# Tuning a nanobody against a DUF3368 domain-containing protein

The target is a DUF3368 domain-containing protein from unclassified Acidobacteriota.

Target sequence: MSIVVSDTSPIRAFHFLRQISLLQRLFGAVIIPPAVANELIHPAHPFEPLDLSVIPFVEVRAPHDQQRVAHYANSLDIGEAEAITLAAELGALLLIDEIDGRAAAAAAGIPFVGVLGVLARAKREHLIDEVRPLIDRLRTELRFRIAEKLYKEFLEANGEKV

Starting nanobody, numbered sequentially along the chain: QVQLQESGGGLVQPGGSLRLSCSASGSSISGYFMGWYRQALGKQRELVANIFLNGSTAYIDSVKGRFTISRDNAKNMVYLQMNSLKPEDTAVYFCNALIVRQGRVDEIEDYWGQGTQVTVSS

A model of the two together, with the target as the first chain:
Amino acid sequence: MSIVVSDTSPIRAFHFLRQISLLQRLFGAVIIPPAVANELIHPAHPFEPLDLSVIPFVEVRAPHDQQRVAHYANSLDIGEAEAITLAAELGALLLIDEIDGRAAAAAAGIPFVGVLGVLARAKREHLIDEVRPLIDRLRTELRFRIAEKLYKEFLEANGEKV
Amino acid sequence: QVQLQESGGGLVQPGGSLRLSCSASGSSISGYFMGWYRQALGKQRELVANIFLNGSTAYIDSVKGRFTISRDNAKNMVYLQMNSLKPEDTAVYFCNALIVRQGRVDEIEDYWGQGTQVTVSS
């Protein structure tokens, strides 16, 4: 069970899917930096506030290296900058979908995974039966931008019919 | 695909040292994020130390300055040098190898050894 540090949008996605407990079941504990916690509690439109008391397995922890945070914040939002820095400090797996944040994590040698990768792992661990209903809800209701080719490949990789 | 086997555990007095080894087989560890975890009796498994692909390291606060993680990719080995051991370091120590294969769909792969017991007792 690897330590996981999460960016904002993956937490929001799993909460929306009513599958936030998958994160606890897969990883035990999830760590978020203060900027991510603030974005969840005080979101910009159209997102609804998330009460952190409903996800007690999520720990808020500040990164120590503020110079590194400032470095990343030149090109990334503050939530991502804090999450990457914190993952480096803790030796954690980073849960992140944003393309520039993933590139920064790759450059730093930090392992990272997106929402779809977590769903695939959850199915492999038999925590969910199918990924299709969940990815369908992400596409249609959250307007998660998933190209048709990726959608088909994701279903095929998980042994589900397109 | 990676099989991990830990060794080097044992009984040691407080203040003593141990060096844990993790032997990998089946695949090279050169692309893997490697780590040591520990589980004390009745507690959950916790991270101890990680070593990144670029060779940088991370430690939990309680072991900083006392423990050193290192890797030898040519020998397919990971090590944990444990100095100034304390009774609270008593646990089963596990080696972990993690890779996330990035493609169109990220794929998490992680592998664990069976563990080696470390006991620090006067």
């Amino acid at each position: 069970m690897s330590i996981v540090v999460s960016d904002t949008s993956p937490i929001r996605a799993f909460h929306f899917l009513r599958q936030i407990s998958l994160l606890q079941r897969l990883f035990g504990a999830v760590i978020i930096p203060p900027a991510v916690a603030n974005e969840l509690i005080h979101p910009a439109h159209p997102f609804e506030p998330l009460d952190l008391s409903v996800i007690p397995f999520v720990e808020v922890r500040a990164p120590h290296d503020q110079q590194r945070v400032a470095h990343y914040a030149n090109s990334l939002d503050i939530g991502e900058a804090e999450a990457i820095t914190l993952a480096a400090e803790l030796g954690a797996l980073l849960l992140i979908d944003e393309i520039d944040g993933r590139a920064a994590a790759a450059a730093a040698g930090i392992p990272f995974v997106g929402v779809l990768g977590v769903l695939a792992r959850a199915k492999r661990e038999h925590l969910i039966d199918e990924v299709r209903p969940l990815i369908d809800r992400l596409r249609t209701e959250l307007r998660f931008r998933i190209a048709e080719k990726l959608y088909k490949e994701f279903l095929e990789a998980n042994g589900e019919k397109v | 695909q990676v099989q991990l086997q830990e060794s080097g555990g044992g009984l040691v007095q407080p203040g003593g040292s141990l060096r844990l080894s993790c032997s990998a087989s089946g695949s090279s560890i050169s692309g893997y994020f490697m780590g040591w975890y520990r589980q004390a009796l009745g507690k959950q498994r916790e991270l101890v130390a990680n070593i990144f692909l670029n060779g940088s390291t991370a430690y939990i606060d309680s072991v900083k300055g006392r423990f050193t993680i290192s890797r030898d990719n040519a020998k397919n080995m990971v090590y944990l040098q444990m100095n100034s051991l304390k009774p609270e370091d008593t646990a089963v120590y596990f080696c972990n190898a993690l890779i996330v294969r990035q493609g169109r769909v990220d794929e998490i792969e992680d592998y664990w050894g069976q563990g080696t017991q470390v006991t620090v007792s006067s």

All structures and binding outcomes here are computer predictions, not measurements.

## 1. Leu53 to Ile

Does replacing the binder's Leu53 with Ile, in CDR2, help or hurt?

Prediction: It helps, and this mutant becomes the incumbent, the design to beat. Neither side chain touches the target consistently, so the benefit is probably indirect. Elsewhere, binder Tyr37 and Asn50 gain hydrogen bonds to the backbone of target Ile3 and Leu90, respectively.

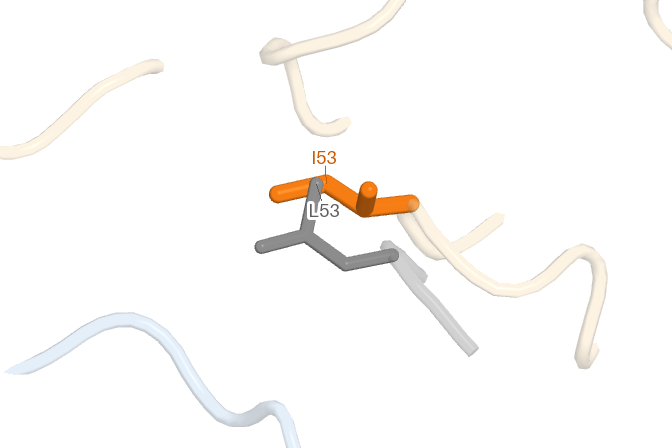
Leu53 to Ile, with the old side chain gray and the new one orange; target residues, blue in close-ups, are too distant to appear. Throughout, dashed lines are the polar contacts of just the one model drawn; only those that persist from model to model count as bonds in the text.

## 2. Leu98 to Tyr and Asp110 to Glu

Where does this double CDR3 mutant land relative to the incumbent?

Prediction: Far below it. Binder Leu98 rests against target Pro111, whereas Tyr meets target Ser2 instead. Binder Glu110 keeps the salt bridge to target Arg121 but loses contact with Met1. The bulkier Tyr may fit poorly beside the proline, though neither replacement is tested alone.

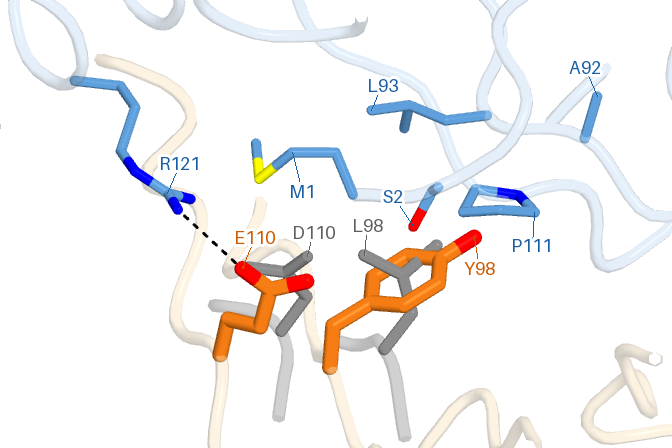
Leu98 to Tyr and Asp110 to Glu, with target Met1, Ser2, Pro111 and Arg121.

## 3. Gln102 to Met

Does this CDR3 replacement make a stronger binder than the incumbent?

Prediction: No, a weaker one. Both side chains touch target Phe112, but Met lacks the amide with which Gln hydrogen-bonds to its backbone. Binder Asp106 also loses its bond to the backbone of target Gly114. Nonpolar contact alone seems a poor substitute.

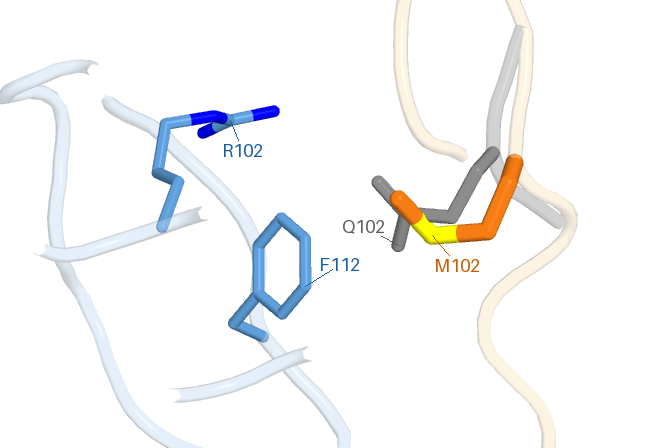
Gln102 to Met, with target Arg102 and Phe112.

## 4. Asn50 to Ser and Asp106 to Glu

Do these replacements, in CDR2 and CDR3, help or hurt?

Prediction: They help, and both carry forward. Binder Ser50 keeps the hydrogen bond to the backbone of target Gly91 but gives up the one to Leu90. Binder Glu106 preserves Asp's contacts with the target: a salt bridge to Arg102, packing against Val113 and a bond to the Gly114 backbone.

Binder Leu98 and Val100 gain contacts with target Leu93 and Val113, respectively. The pair may let CDR3 settle more snugly, but the credit cannot be divided.

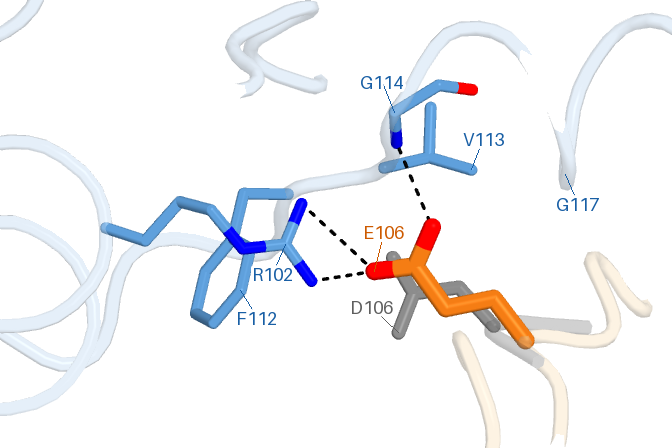
Asp106 to Glu, with target Arg102, Val113 and Gly114.

## 5. Asn96 to Asp

Where does this CDR3 mutant stand against the new incumbent?

Prediction: Below it. Both side chains only graze target Ser2, and binder Val105 loses contact with target Ala157. The contacts explain little, though a negative charge without a partner may be costly here.

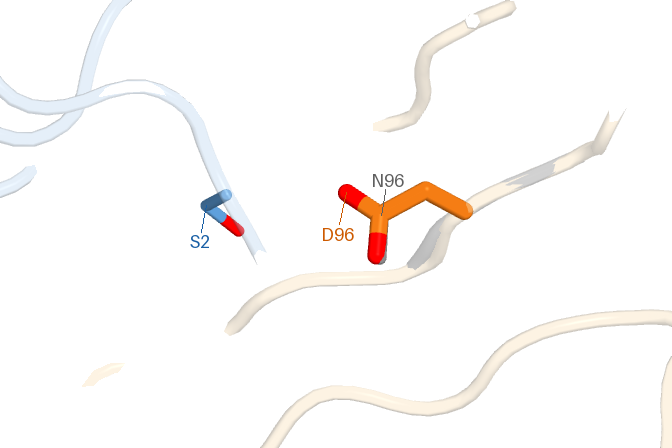
Asn96 to Asp, with target Ser2.

## 6. Glu106 to Leu and Glu109 to Trp

Is this double CDR3 mutant a stronger binder than the incumbent?

Prediction: No, far weaker. Binder Leu106 lies against target Phe112 and Val113 but cannot supply the salt bridge to Arg102 or the hydrogen bond to Gly114. Binder Trp109 leans on target Arg124, which Glu scarcely reaches. The lost polar contacts plausibly outweigh the added packing, although Trp may share the blame.

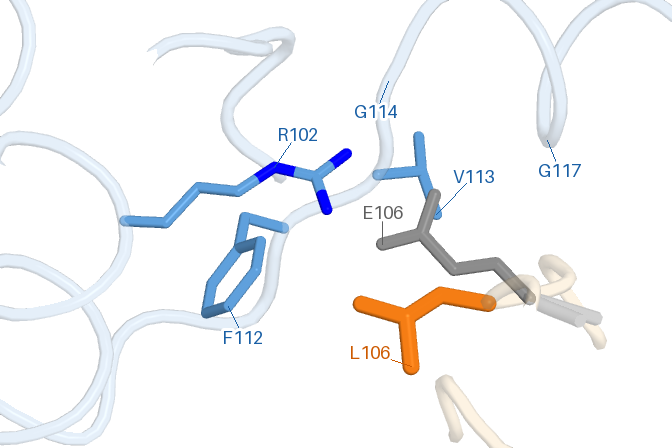
Glu106 to Leu, with target Arg102, Phe112, Val113 and Gly114.

## 7. Phe33 to Tyr and Phe52 to His

Does changing these rings in CDR1 and CDR2 help or hurt?

Prediction: It hurts. Binder Tyr33 keeps target Pro111 and adds Gly91. Binder Phe52 covers target Ala88, Gly91, Gly109 and Ile110, while His retains only Gly109, adding a hydrogen bond to its backbone. Binder Ser50 also lets go of target Gly91. A smaller, more polar ring at 52 may suit this largely nonpolar patch less well.

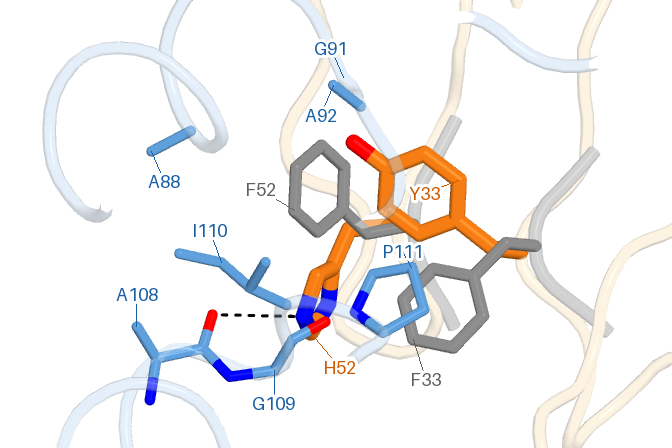
Phe33 to Tyr and Phe52 to His, with target Ala88, Gly91, Gly109, Ile110 and Pro111.

## 8. Phe52 to Arg and Glu106 to Tyr

Where does this CDR2 and CDR3 mutant land relative to the incumbent?

Prediction: Far below it. Binder Arg52 bonds to the backbone of target Ala88 and touches Gly109, but lacks Phe's broad packing. Binder Tyr106 lies against target Arg102 and Phe112, without the salt bridge or the Gly114 bond. Either loss could account for the drop.

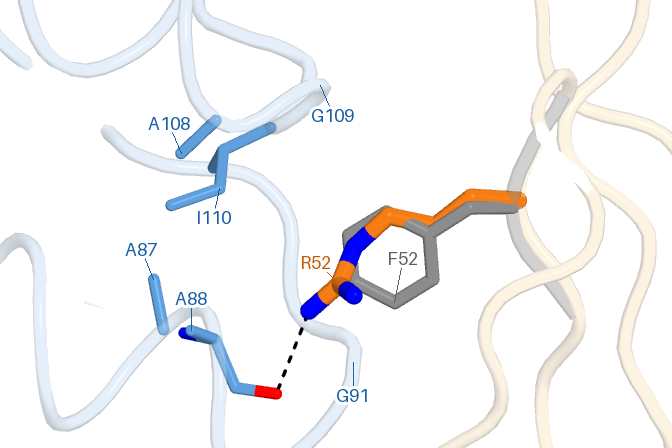
Phe52 to Arg, with target Ala88, Gly91, Gly109 and Ile110.

## 9. Asn96 to Arg

Is this CDR3 mutant a stronger binder than the incumbent?

Prediction: Yes, stronger, and it takes over as incumbent. Where Asn merely brushes target Ser2, Arg hydrogen-bonds to the backbone of both Ile3 and Gly91. Its length and multiple donors probably let it bridge the two segments.

The nanobody shifts on the target. Binder Tyr37 moves its hydrogen bond from target Ile3 to Gly91, binder Leu47 moves from target Ile3 to Leu90 and Gly91, and binder Ser50 loses its bond to target Gly91.

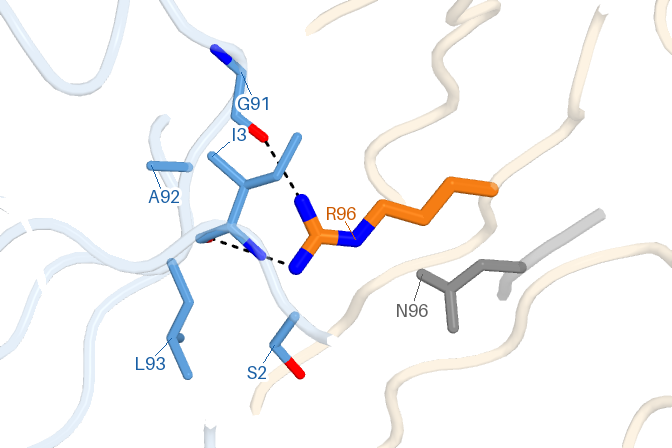
Asn96 to Arg, with target Ser2, Ile3 and Gly91.

## 10. Arg96 to Lys

Does exchanging one positive side chain for another help or hurt?

Prediction: It hurts badly. Lys bonds to target Ser2 in place of Arg's two backbone partners, and binder Tyr37 loses its bond to target Gly91. Since the charge is unchanged, Arg's flat, branched guanidinium group appears to be what matters.

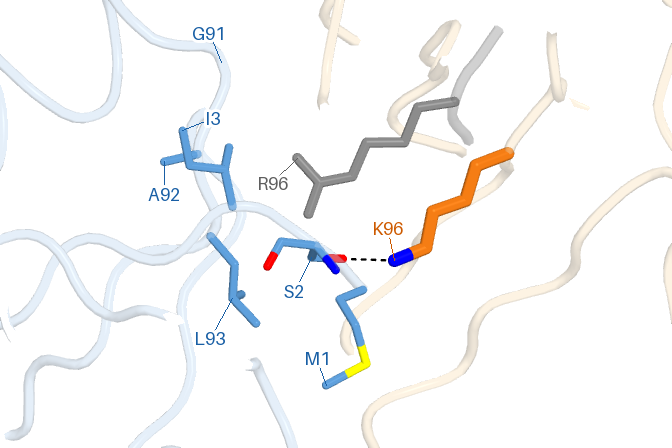
Arg96 to Lys, with target Ser2, Ile3 and Gly91.

## 11. Leu98 to Trp and Asp110 to Arg

Where does this double CDR3 mutant place against the incumbent?

Prediction: Far below it. In the incumbent, binder Leu98 nestles against target Leu93 and Pro111, while binder Asp110 hardly reaches target Ser2. The mutant cannot be placed reliably, so its contacts are unknown. Crowding by Trp and repulsion between the new Arg and target Arg121 are both possible.

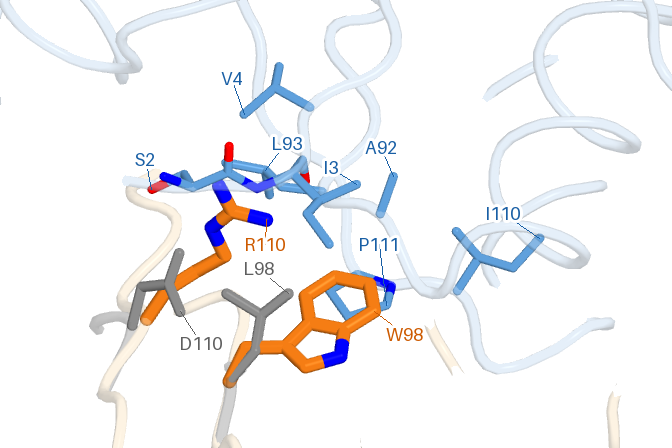
Leu98 to Trp and Asp110 to Arg, laid onto the incumbent's pose, with target Ser2, Leu93 and Pro111.

## 12. Arg104 to Pro

Does this CDR3 mutant bind more strongly than the incumbent?

Prediction: No, about equally, so Arg104 stays. Pro trades contact with target Ala157 for Glu153, and the backbone of binder Ile108 loses a hydrogen bond to target Arg124. Tolerance of so different a residue suggests that this side chain contributes little.

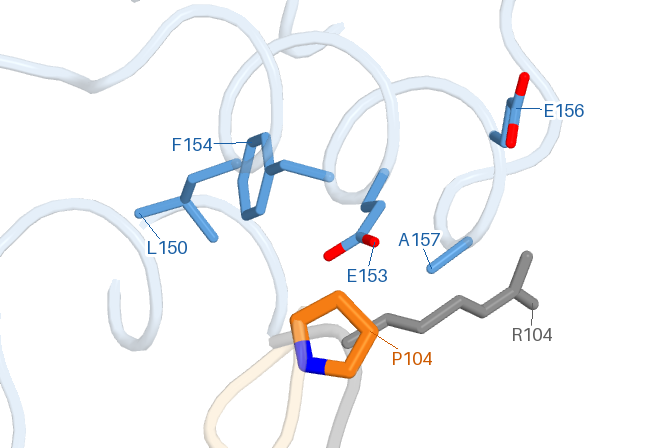
Arg104 to Pro, with target Glu153 and Ala157.

## 13. Arg96 to Leu and Val100 to Leu

Do these two CDR3 replacements help or hurt?

Prediction: They hurt greatly. No dependable binding arrangement emerges. Leu cannot reproduce Arg's hydrogen bonds to target Ile3 and Gly91, a likely cost. Enlarging binder Val100, which sits against target Phe112 and Val113, may also contribute.

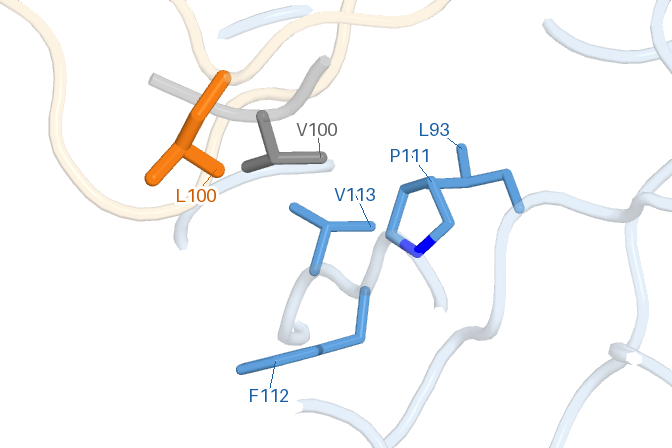
Val100 to Leu, laid onto the incumbent's pose, with target Phe112 and Val113.

## 14. Ile53 to Asn

Where does this CDR2 mutant land relative to the incumbent?

Prediction: On par, so Ile53 stays. In the current pose, binder Ile53 touches target Gly109 and Pro111. Asn loses the proline contact but keeps the glycine, including a backbone-to-backbone hydrogen bond. That bond needs no particular side chain, which may explain the tolerance.

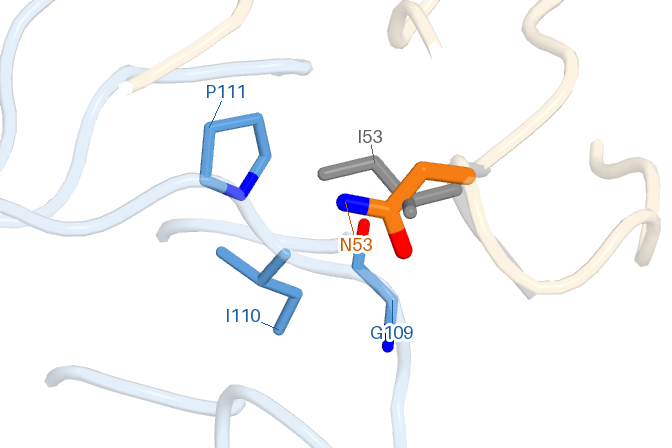
Ile53 to Asn, with target Gly109, Ile110 and Pro111.

## 15. Arg96 to His

Is this CDR3 mutant a stronger binder than the incumbent?

Prediction: No, weaker. His touches target Ser2 but makes neither bond to Ile3 or Gly91, presumably being too short to span them. Binder Ser50 regains its bond to target Gly91, while binder Tyr37 loses its own.

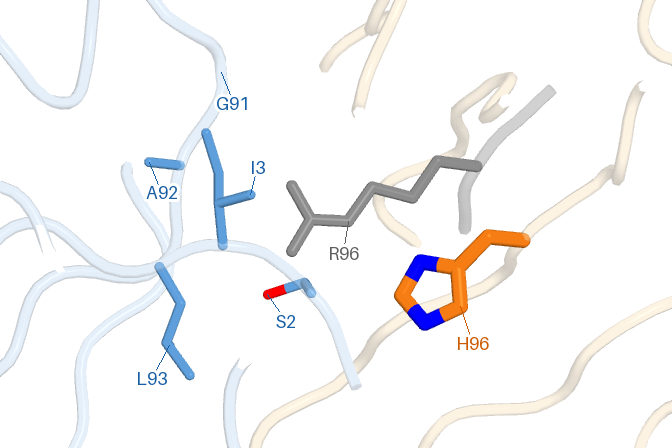
Arg96 to His, with target Ser2, Ile3 and Gly91.

## What this target wants from a binder

The best design is mutant 9, predicted to bind far better than the start. It carries Asn50 to Ser, Leu53 to Ile, Asn96 to Arg and Asp106 to Glu.

Final sequence: QVQLQESGGGLVQPGGSLRLSCSASGSSISGYFMGWYRQALGKQRELVASIFINGSTAYIDSVKGRFTISRDNAKNMVYLQMNSLKPEDTAVYFCRALIVRQGRVEEIEDYWGQGTQVTVSS

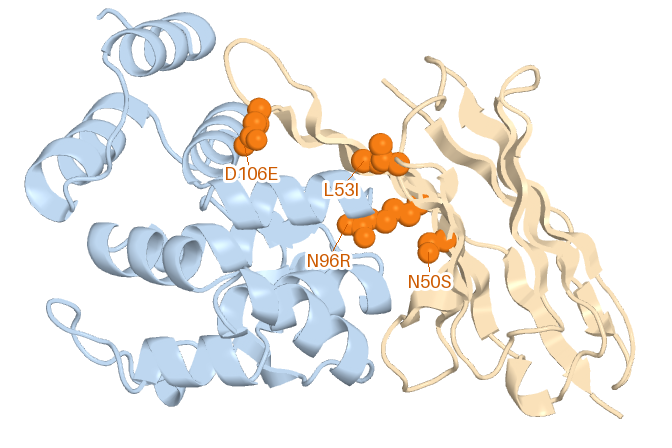
The final complex, with the target pale blue, the binder pale orange and the replaced side chains as orange spheres.

The predictions most clearly favor Arg at binder position 96, bridging the backbone of target Ile3 and Gly91. They also favor an acid at 106 facing target Arg102, Phe at 52 across the patch around target Ala88 and Ile110, and modest aliphatic side chains at 98 and 100 against target Leu93 and Pro111 through Val113. These latter preferences are less certain because they come from paired replacements.

Binder positions 53 and 104 appear more forgiving. The predictions argue against giving up Arg96, even for Lys, and against Met at 102. More tentatively, they disfavor removing the charge at 106, placing polar residues at 52 or putting large aromatic rings at 98.